# Swapping side chains on a nanobody against the ATP synthase epsilon chain

The starting design is a nanobody, a single antibody domain, set against several strands and an adjoining loop of its target, the ATP synthase epsilon chain from unclassified Candidatus Omnitrophota. Every structure and binding effect described here is computed, not measured.

Target sequence: MAATIALRVLTSEGLVLEEEAVSVIAPGEPGYLGMLRNHAPLVTTLQPGKLTWRRPSGERRIARIGSGLLEVQRNRVTILTDAVSEPKTEASERGLTSSAT

Starting design: EVQLVESGGGVVQPGGSLRLSCAASGFTSSPNFMYWYRQAAGIERELIASIYIDGGTYYVDSVKGRFTISRDNSENTMYLQMNSLRAEDTGLYYCAALTEPIDDPDDPGIFEYWGQGTLVTVSS

Folding the sequences together gives this model.
């Protein structure tokens, strides 16, 4: 099984996103936080910014979130935030200048 | 191409010391997050220490006070100094890195990279 961490995002509307991810980067107030499977327990506040994660398929996802709280423990990242944009999927390649080999 | 290469593993007696290195190559800039994971036989690899590009560090309780993680951003190299080694520290030690792409709101890629591991054996 791919080494995954669960990602859950909740707003006042309830659970708005629930996915498996191999990695998560979130906009913590002290700075961005990176989380991989078996991350130690942590609770911190979030500033508005970019939430990025990668699915086991390799697909890269992004959403913009507002202020809130993040908890990671037991291979689950839970985000409580006041706003979440519609997630977008990005291509695996960056730009058109990368090598085609 | 991006690569992480661990080195410095070996056989050591209990109470001994080893220093592991993780050389990162192929990155356009230093990874934001770097990690050491450890895998004992029959167990999932687990985080033991992490270090962020700004110098913040984290250790699991079982290694606090014995292990020290550090990084040299000019050399793109992370280190793990392991002191007072115990039999339970035996395992395959992996380097991992997590990048965030350039600060471009239209290019949100996220990449995780793993090395192949370096073996540490603490013989009793």
């Amino acid at each position: 099984m791919a080494a995954t961490i669960a990602l859950r995002v909740l707003t006042s509307e309830g659970l708005v996103l629930e996915e498996e991810a191999v990695s998560v980067i979130a906009p913590g107030e002290p700075g961005y936080l990176g989380m991989l499977r078996n991350h130690a327990p942590l609770v911190t506040t979030l500033q508005p910014g970019k939430l990025t994660w990668r699915r086991p398929s390799g697909e890269r996802r992004i959403a913009r979130i507002g202020s809130g709280l993040l908890e990671v423990q037991r291979n689950r990242v839970t985000i409580l935030t006041d706003a979440v944009s519609e997630p977008k999927t990005e291509a695996s390649e960056r730009g058109l200048t990368s090598s085609a080999t | 191409e991006v690569q992480l290469v661990e080195s410095g593993g070996g056989v050591v007696q209990p109470g001994g010391s080893l220093r592991l290195s993780c050389a990162a190559s192929g990155f356009t800039s230093s990874p934001n997050f770097m990690y050491w994971y450890r895998q004992a036989a029959g167990i999932e690899r687990e985080l033991i220490a992490s270090i962020y590009i700004d110098g913040g560090t984290y250790y699991v309780d079982s290694v606090k006070g014995r292990f020290t993680i550090s990084r040299d951003n000019s050399e793109n190299t992370m280190y793990l100094q392991m002191n007072s080694l115990r039999a339970e520290d035996t395992g395959l030690y992996y380097c991992a890195a997590l990048t965030e792409p350039i600060d471009d709101p239209d290019d949100p890629g996220i990449f995780e990279y793993w090395g192949q591991g370096t073996l540490v054996t603490v013989s009793s």

Residues are numbered sequentially along each chain, not by an antibody scheme. In the binder's first variable loop, CDR1, Phe33 lies across target Ile25, Tyr32, Leu33 and Gly34, and Tyr35 hydrogen-bonds to the backbone of that glycine. From CDR3, Leu98, Glu100, Ile110 and Glu112 reach the strands around target Ser23 and Ile25. The binder's framework and CDR2 meet the target loop from Leu36 to Ala40.

## P108L and I110Y

The first mutant alters CDR3 with P108L and I110Y, and its predicted grip loosens greatly. Binder Pro108 rests against target Glu90, while Ile110 nestles among target Ser23, Ile25, Thr52, Trp53, Arg54 and Arg60. The mutant has no reliable pose, so its contacts are unknown. Tyrosine may be too bulky here, or losing proline may slacken the loop. The starting design stays.

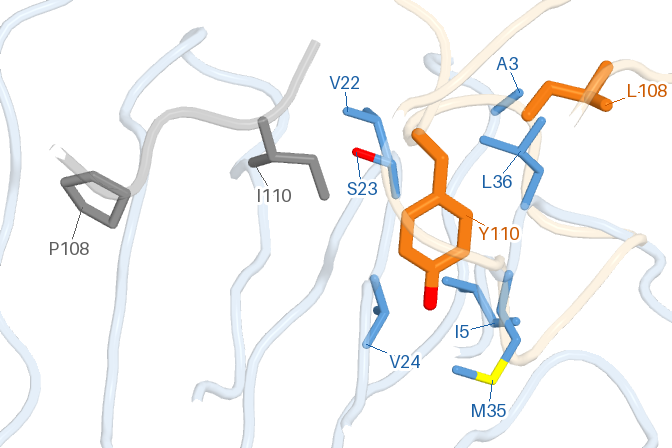
I110Y and P108L, laid onto the earlier pose near target Val22, Ser23 and Leu36, with old side chains gray, new ones orange and target residues blue. Only one of the repeated predictions is pictured each time, with dashes for its possible hydrogen bonds; the description keeps to bonds found in a majority of the models.

## A96F, D107Y and E112Q

Next to the best design so far, the mutant with A96F, D107Y and E112Q is predicted to bind far worse. In CDR3, Ala96 and Asp107 only graze the target, but Glu112 hydrogen-bonds to target Ser23 and forms a salt bridge with target Arg54. Glutamine lacks the charge for that bridge, a plausible cost, though the mutant's placement is too uncertain to confirm it.

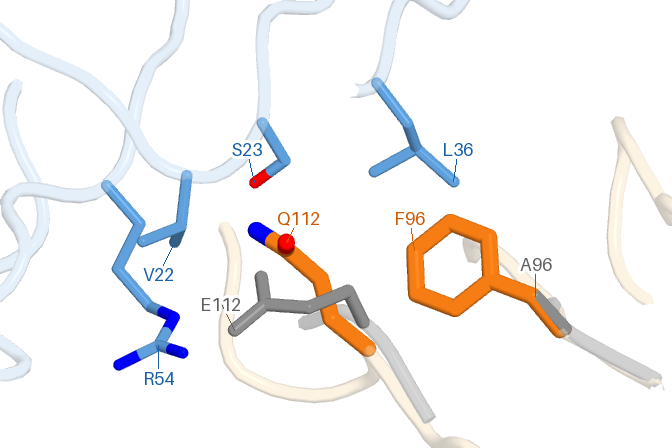
E112Q and A96F, laid onto the earlier pose beside target Ser23, Leu36 and Arg54.

## L98Q, P101G and I110W

Given L98Q, P101G and I110W in CDR3, predicted binding drops. Binder Leu98 sits against target Ser23, Ile25, Gly34 and Leu36, a largely nonpolar patch that probably suits glutamine poorly. Tryptophan may crowd the space Ile110 fills, and glycine could make the loop floppier, although Pro101 makes no lasting contact. No dependable pose emerges to separate these ideas.

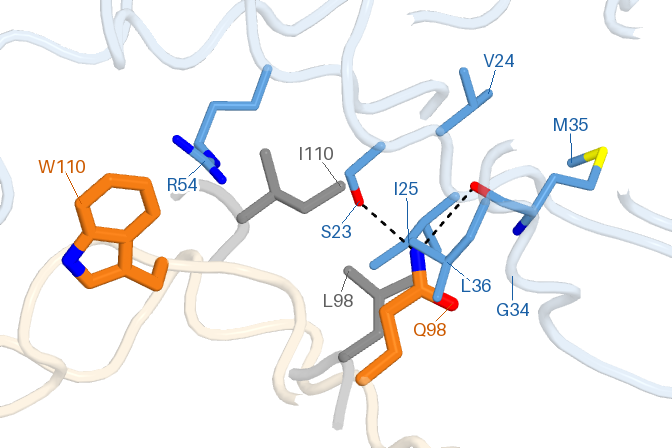
L98Q and I110W near target Ser23, Ile25, Leu36 and Arg54.

## Y35M, A96L and D107Y

The binder takes on Y35M, A96L and D107Y, and its modelled grip weakens sharply. Binder Tyr35 leans on target Leu36 while hydrogen-bonding to the backbone of target Gly34. Methionine offers neither ring nor hydroxyl, which may explain the loss, but the new contacts are unresolved and the other swaps could contribute.

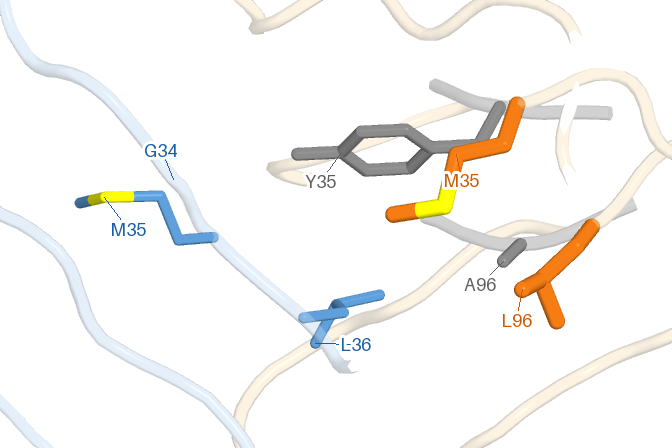
Y35M and A96L beside target Gly34, Met35 and Leu36.

## E100P, P101L and G109D

Compared with the best design so far, the E100P, P101L and G109D mutant is expected to bind worse. Binder Glu100 lies against target Ile25 and Tyr32, and Gly109 brushes target Arg60. Proline restricts a backbone and glycine frees it, so moving one and removing the other may reshape CDR3. Where this mutant sits is unclear.

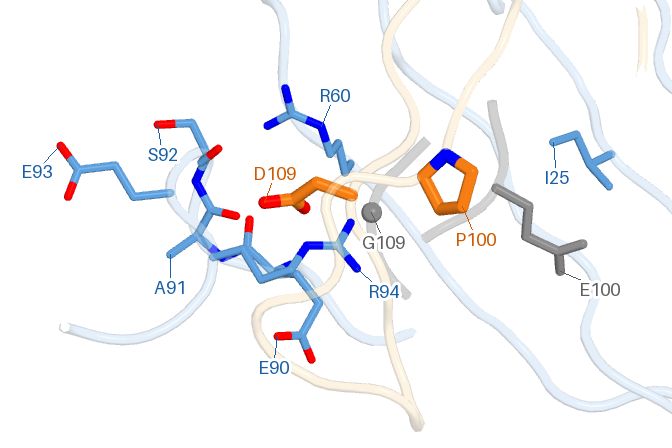
G109D and E100P, laid onto the earlier pose near target Ile25, Arg60 and Glu93.

## F33K and D107Q

With F33K and D107Q, computed binding falls steeply. Binder Phe33 covers the target strands around Ile25 and Leu33, whereas binder Asp107 only skims target Arg94. Putting a charged lysine on that greasy surface is the likelier problem, though no trustworthy pose is available to check.

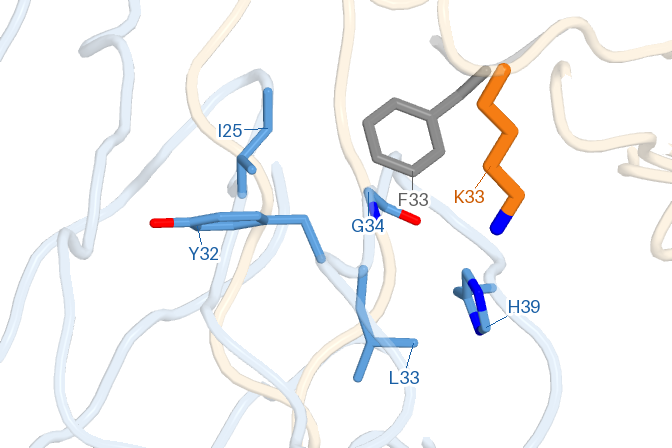
F33K, laid onto the earlier pose against target Ile25, Tyr32, Leu33 and Gly34.

## S30I, E100D and D107Y

The binder is altered by S30I, E100D and D107Y, and its predicted grip tightens. Asp100, one carbon shorter than glutamate, stays against target Ile25, gives up target Tyr32 and gains a salt bridge with target Lys50. Binder position 30 has no steady contact before or after, and Tyr107 loses the light touch on target Arg94. The new charge pair is a tempting explanation, but no swap is isolated. All three carry forward in the new best design so far.

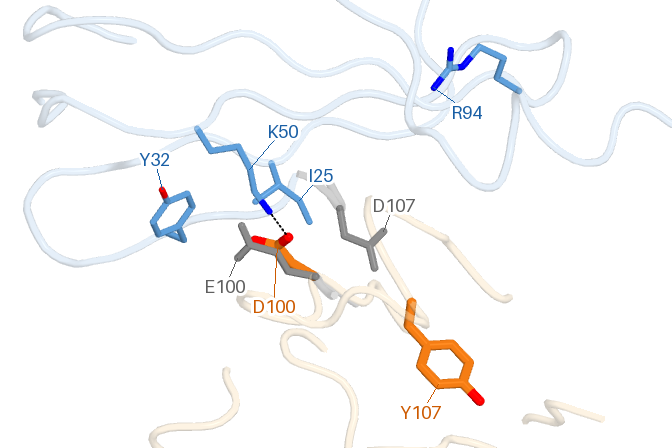
E100D and D107Y with target Ile25, Tyr32, Lys50 and Arg94.

## Y35F, Y58R and L98V

Next to that updated design, the Y35F, Y58R and L98V mutant is predicted to bind much worse. Phenylalanine keeps the ring of binder Tyr35 but has no hydroxyl to offer target Gly34. Valine has less reach than Leu98 toward target Ile25 and Leu36, and arginine replaces a CDR2 ring resting on target Ala40. Any of these could matter, and the mutant cannot be placed with confidence.

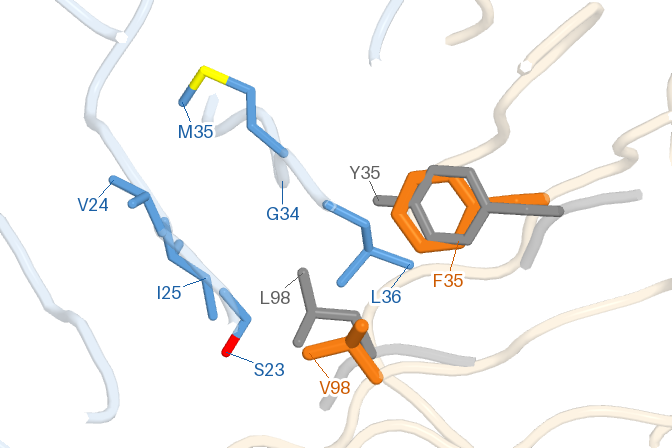
L98V and Y35F near target Ser23, Ile25, Gly34 and Leu36.

## F33Y, Y35S and D100W

Given F33Y, Y35S and D100W, modelled binding drops heavily. The swaps add a hydroxyl to the packed ring of binder Phe33, shorten Tyr35 to a serine that probably cannot reach target Gly34, and remove the charge paired with target Lys50. Without a settled pose, their shares of the loss are unknown.

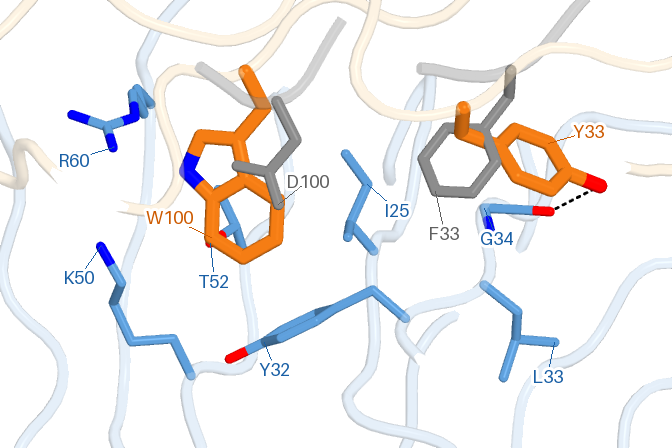
F33Y and D100W among target Ile25, Tyr32, Lys50 and Thr52.

## F33Y and I110L

This mutant carries F33Y and I110L, and its computed grip is far looser. Both swaps look conservative, one adding a hydroxyl and the other moving a branch point. Yet binder Phe33 and Ile110 both fit against the strands around target Ile25, where an unpaired polar group or a changed shape could be costly. The new arrangement is uncertain, so either swap or both may be responsible.

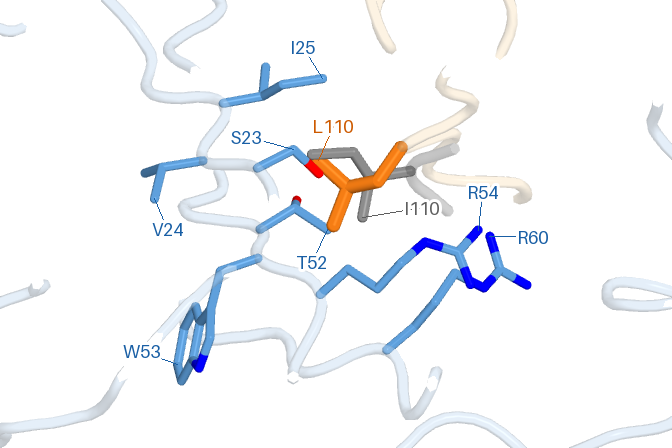
I110L among target Ser23, Ile25, Thr52, Arg54 and Arg60.

## P101M and I110S

Against the best design so far, the P101M and I110S mutant is expected to bind worse. Where binder Ile110 fits snugly, Ser110 only brushes target Ser23, Ile25, Thr52, Arg54 and Arg60. Met101 picks up a faint contact with target Arg60, and binder Glu112 settles against target Ser23. These gains apparently do not make up for the lost nonpolar packing.

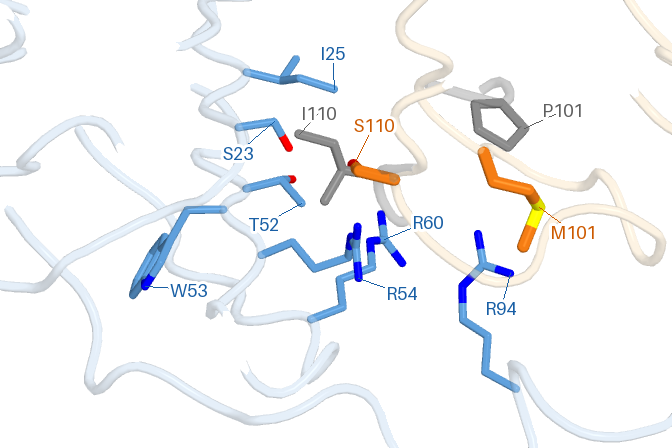
I110S and P101M near target Ile25, Thr52, Arg54 and Arg60.

## F33L, Y35T and I110D

With F33L, Y35T and I110D, predicted binding declines sharply. CDR1 loses the rings that flank target Gly34, and a charge replaces the hydrocarbon of binder Ile110. Aspartate might seem a match for nearby target Arg54 and Arg60, but shedding its water to sit beside target Ile25 is probably costly. No firm pose supports a more specific reading.

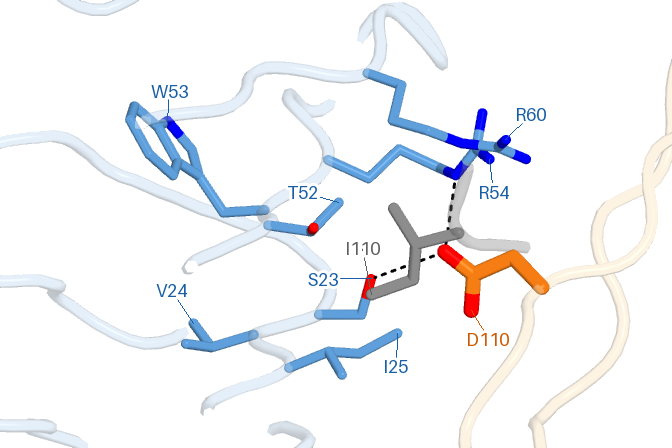
I110D beside target Ile25, Thr52, Arg54 and Arg60.

## Y52L, T99I and E112Y

The binder receives Y52L, T99I and E112Y, and its modelled grip loosens greatly. Binder Tyr52 and Thr99 only graze target Leu33 and Ile25, respectively, while Glu112 bonds to target Ser23 and Arg54. The new contacts cannot be read reliably. As with E112Q, the negative charge disappears, which suggests that the salt bridge matters without isolating it.

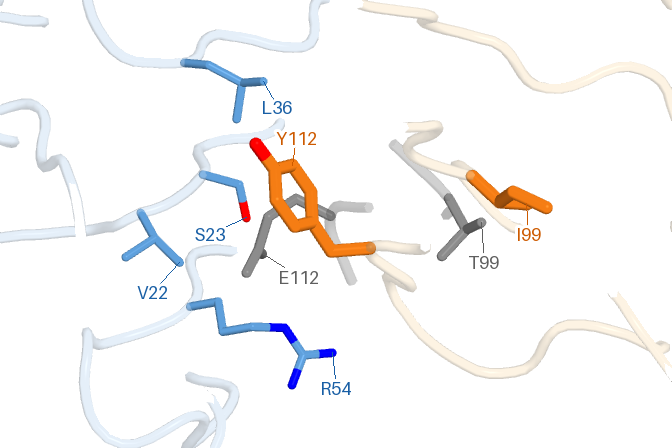
E112Y and T99I with target Val22, Ser23, Leu36 and Arg54.

## N32Q and I53S

Next to the best design so far, the N32Q and I53S mutant is predicted to bind far better. In CDR1, Gln32 just reaches target Ile25, where the shorter asparagine has no steady contact. In CDR2, neither Ile53 nor Ser53 holds onto the target. These contacts do not explain so large a gain, though the swaps may help neighbouring residues settle. Both are carried forward.

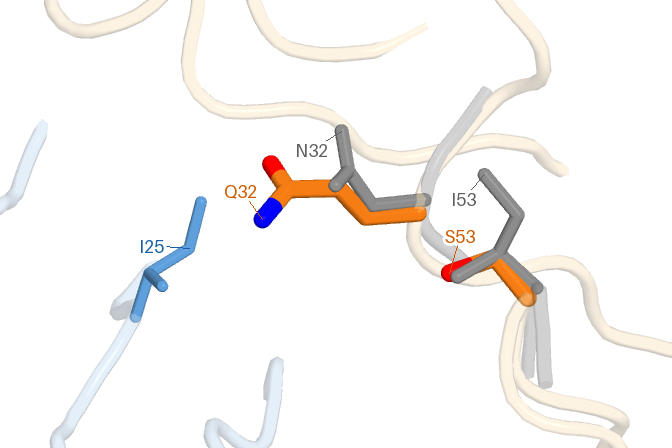
N32Q and I53S with target Ile25.

## I30S and D100E

Given I30S and D100E, which restore two starting residues, computed binding drops steeply. In the best design so far, binder Asp100 now lies against target Ile25 and Thr52 and hydrogen-bonds to the threonine. Glu100 merely skims that isoleucine. The charge is unchanged, so length seems to matter, although an indirect effect from binder position 30, still without steady contact, cannot be excluded.

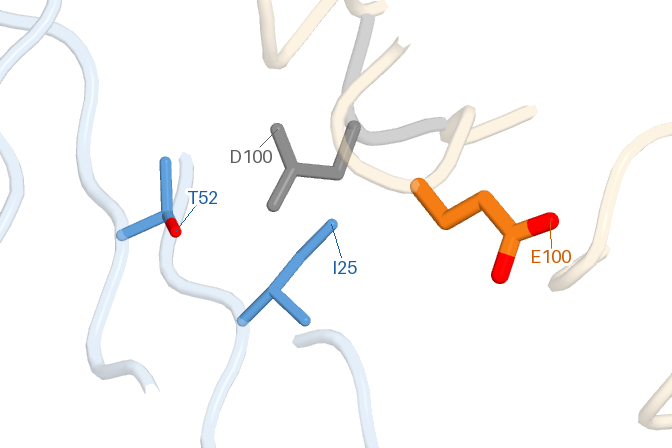
D100E beside target Ile25 and Thr52.

## T99S and G109I

CDR3 is altered by T99S and G109I, and the predicted grip loosens. Ser99 loses threonine's light contact with target Ile25. Ile109 grazes target Arg60, as glycine does, and also target Glu93, but binder Phe111 no longer rests on that arginine. The added bulk may nudge the loop out of position. Neither swap is kept.

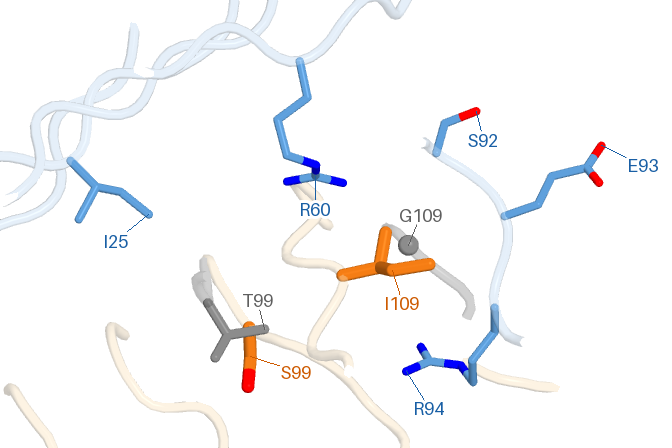
G109I and T99S near target Ile25, Arg60 and Glu93.

## The resulting design

The best design overall carries S30I, N32Q, I53S, E100D and D107Y. It has a confidently modelled interface and is predicted to bind far better than the start.

Final design: EVQLVESGGGVVQPGGSLRLSCAASGFTSIPQFMYWYRQAAGIERELIASIYSDGGTYYVDSVKGRFTISRDNSENTMYLQMNSLRAEDTGLYYCAALTDPIDDPDYPGIFEYWGQGTLVTVSS

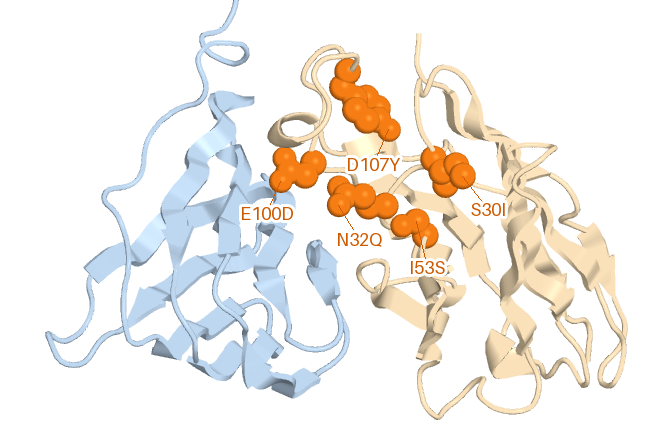
The whole final complex, with the target pale blue, the binder pale orange and side chains that differ from the start as orange spheres.

## What this target wants from a binder

The predictions favor nonpolar cover for the surface around target Ile25, Gly34 and Leu36. The binder supplies a plain aromatic ring at Phe33, a leucine at 98, and tyrosines at 35 and 52 that hydrogen-bond to the backbone of target Gly34. Ile110 also appears worth keeping, since every mutant replacing it fares worse, though it never changes alone and is not among the final model's main contacts.

Around this core, the models favor well-placed acids: a short Asp100 near target Thr52 and Lys50, and Glu112 bonded to target Ser23 and Arg54. Binder Tyr37, Glu44, Arg45, Leu47, Tyr58 and Trp114 hold the target loop from Leu36 to Ala40, and Phe111 rests on target Arg60, though only Tyr58 among these is ever swapped. Binder Gln32 and Ser53 are favored as a pair despite little direct contact.

The predictions disfavor mutants that put polar or charged groups in the nonpolar core, strip the hydroxyl from binder Tyr35, neutralize Glu112 or enlarge Gly109. Because every mutant combines swaps, these preferences are inferences from patterns. Both predicted gains leave the core residues intact and adjust those around them.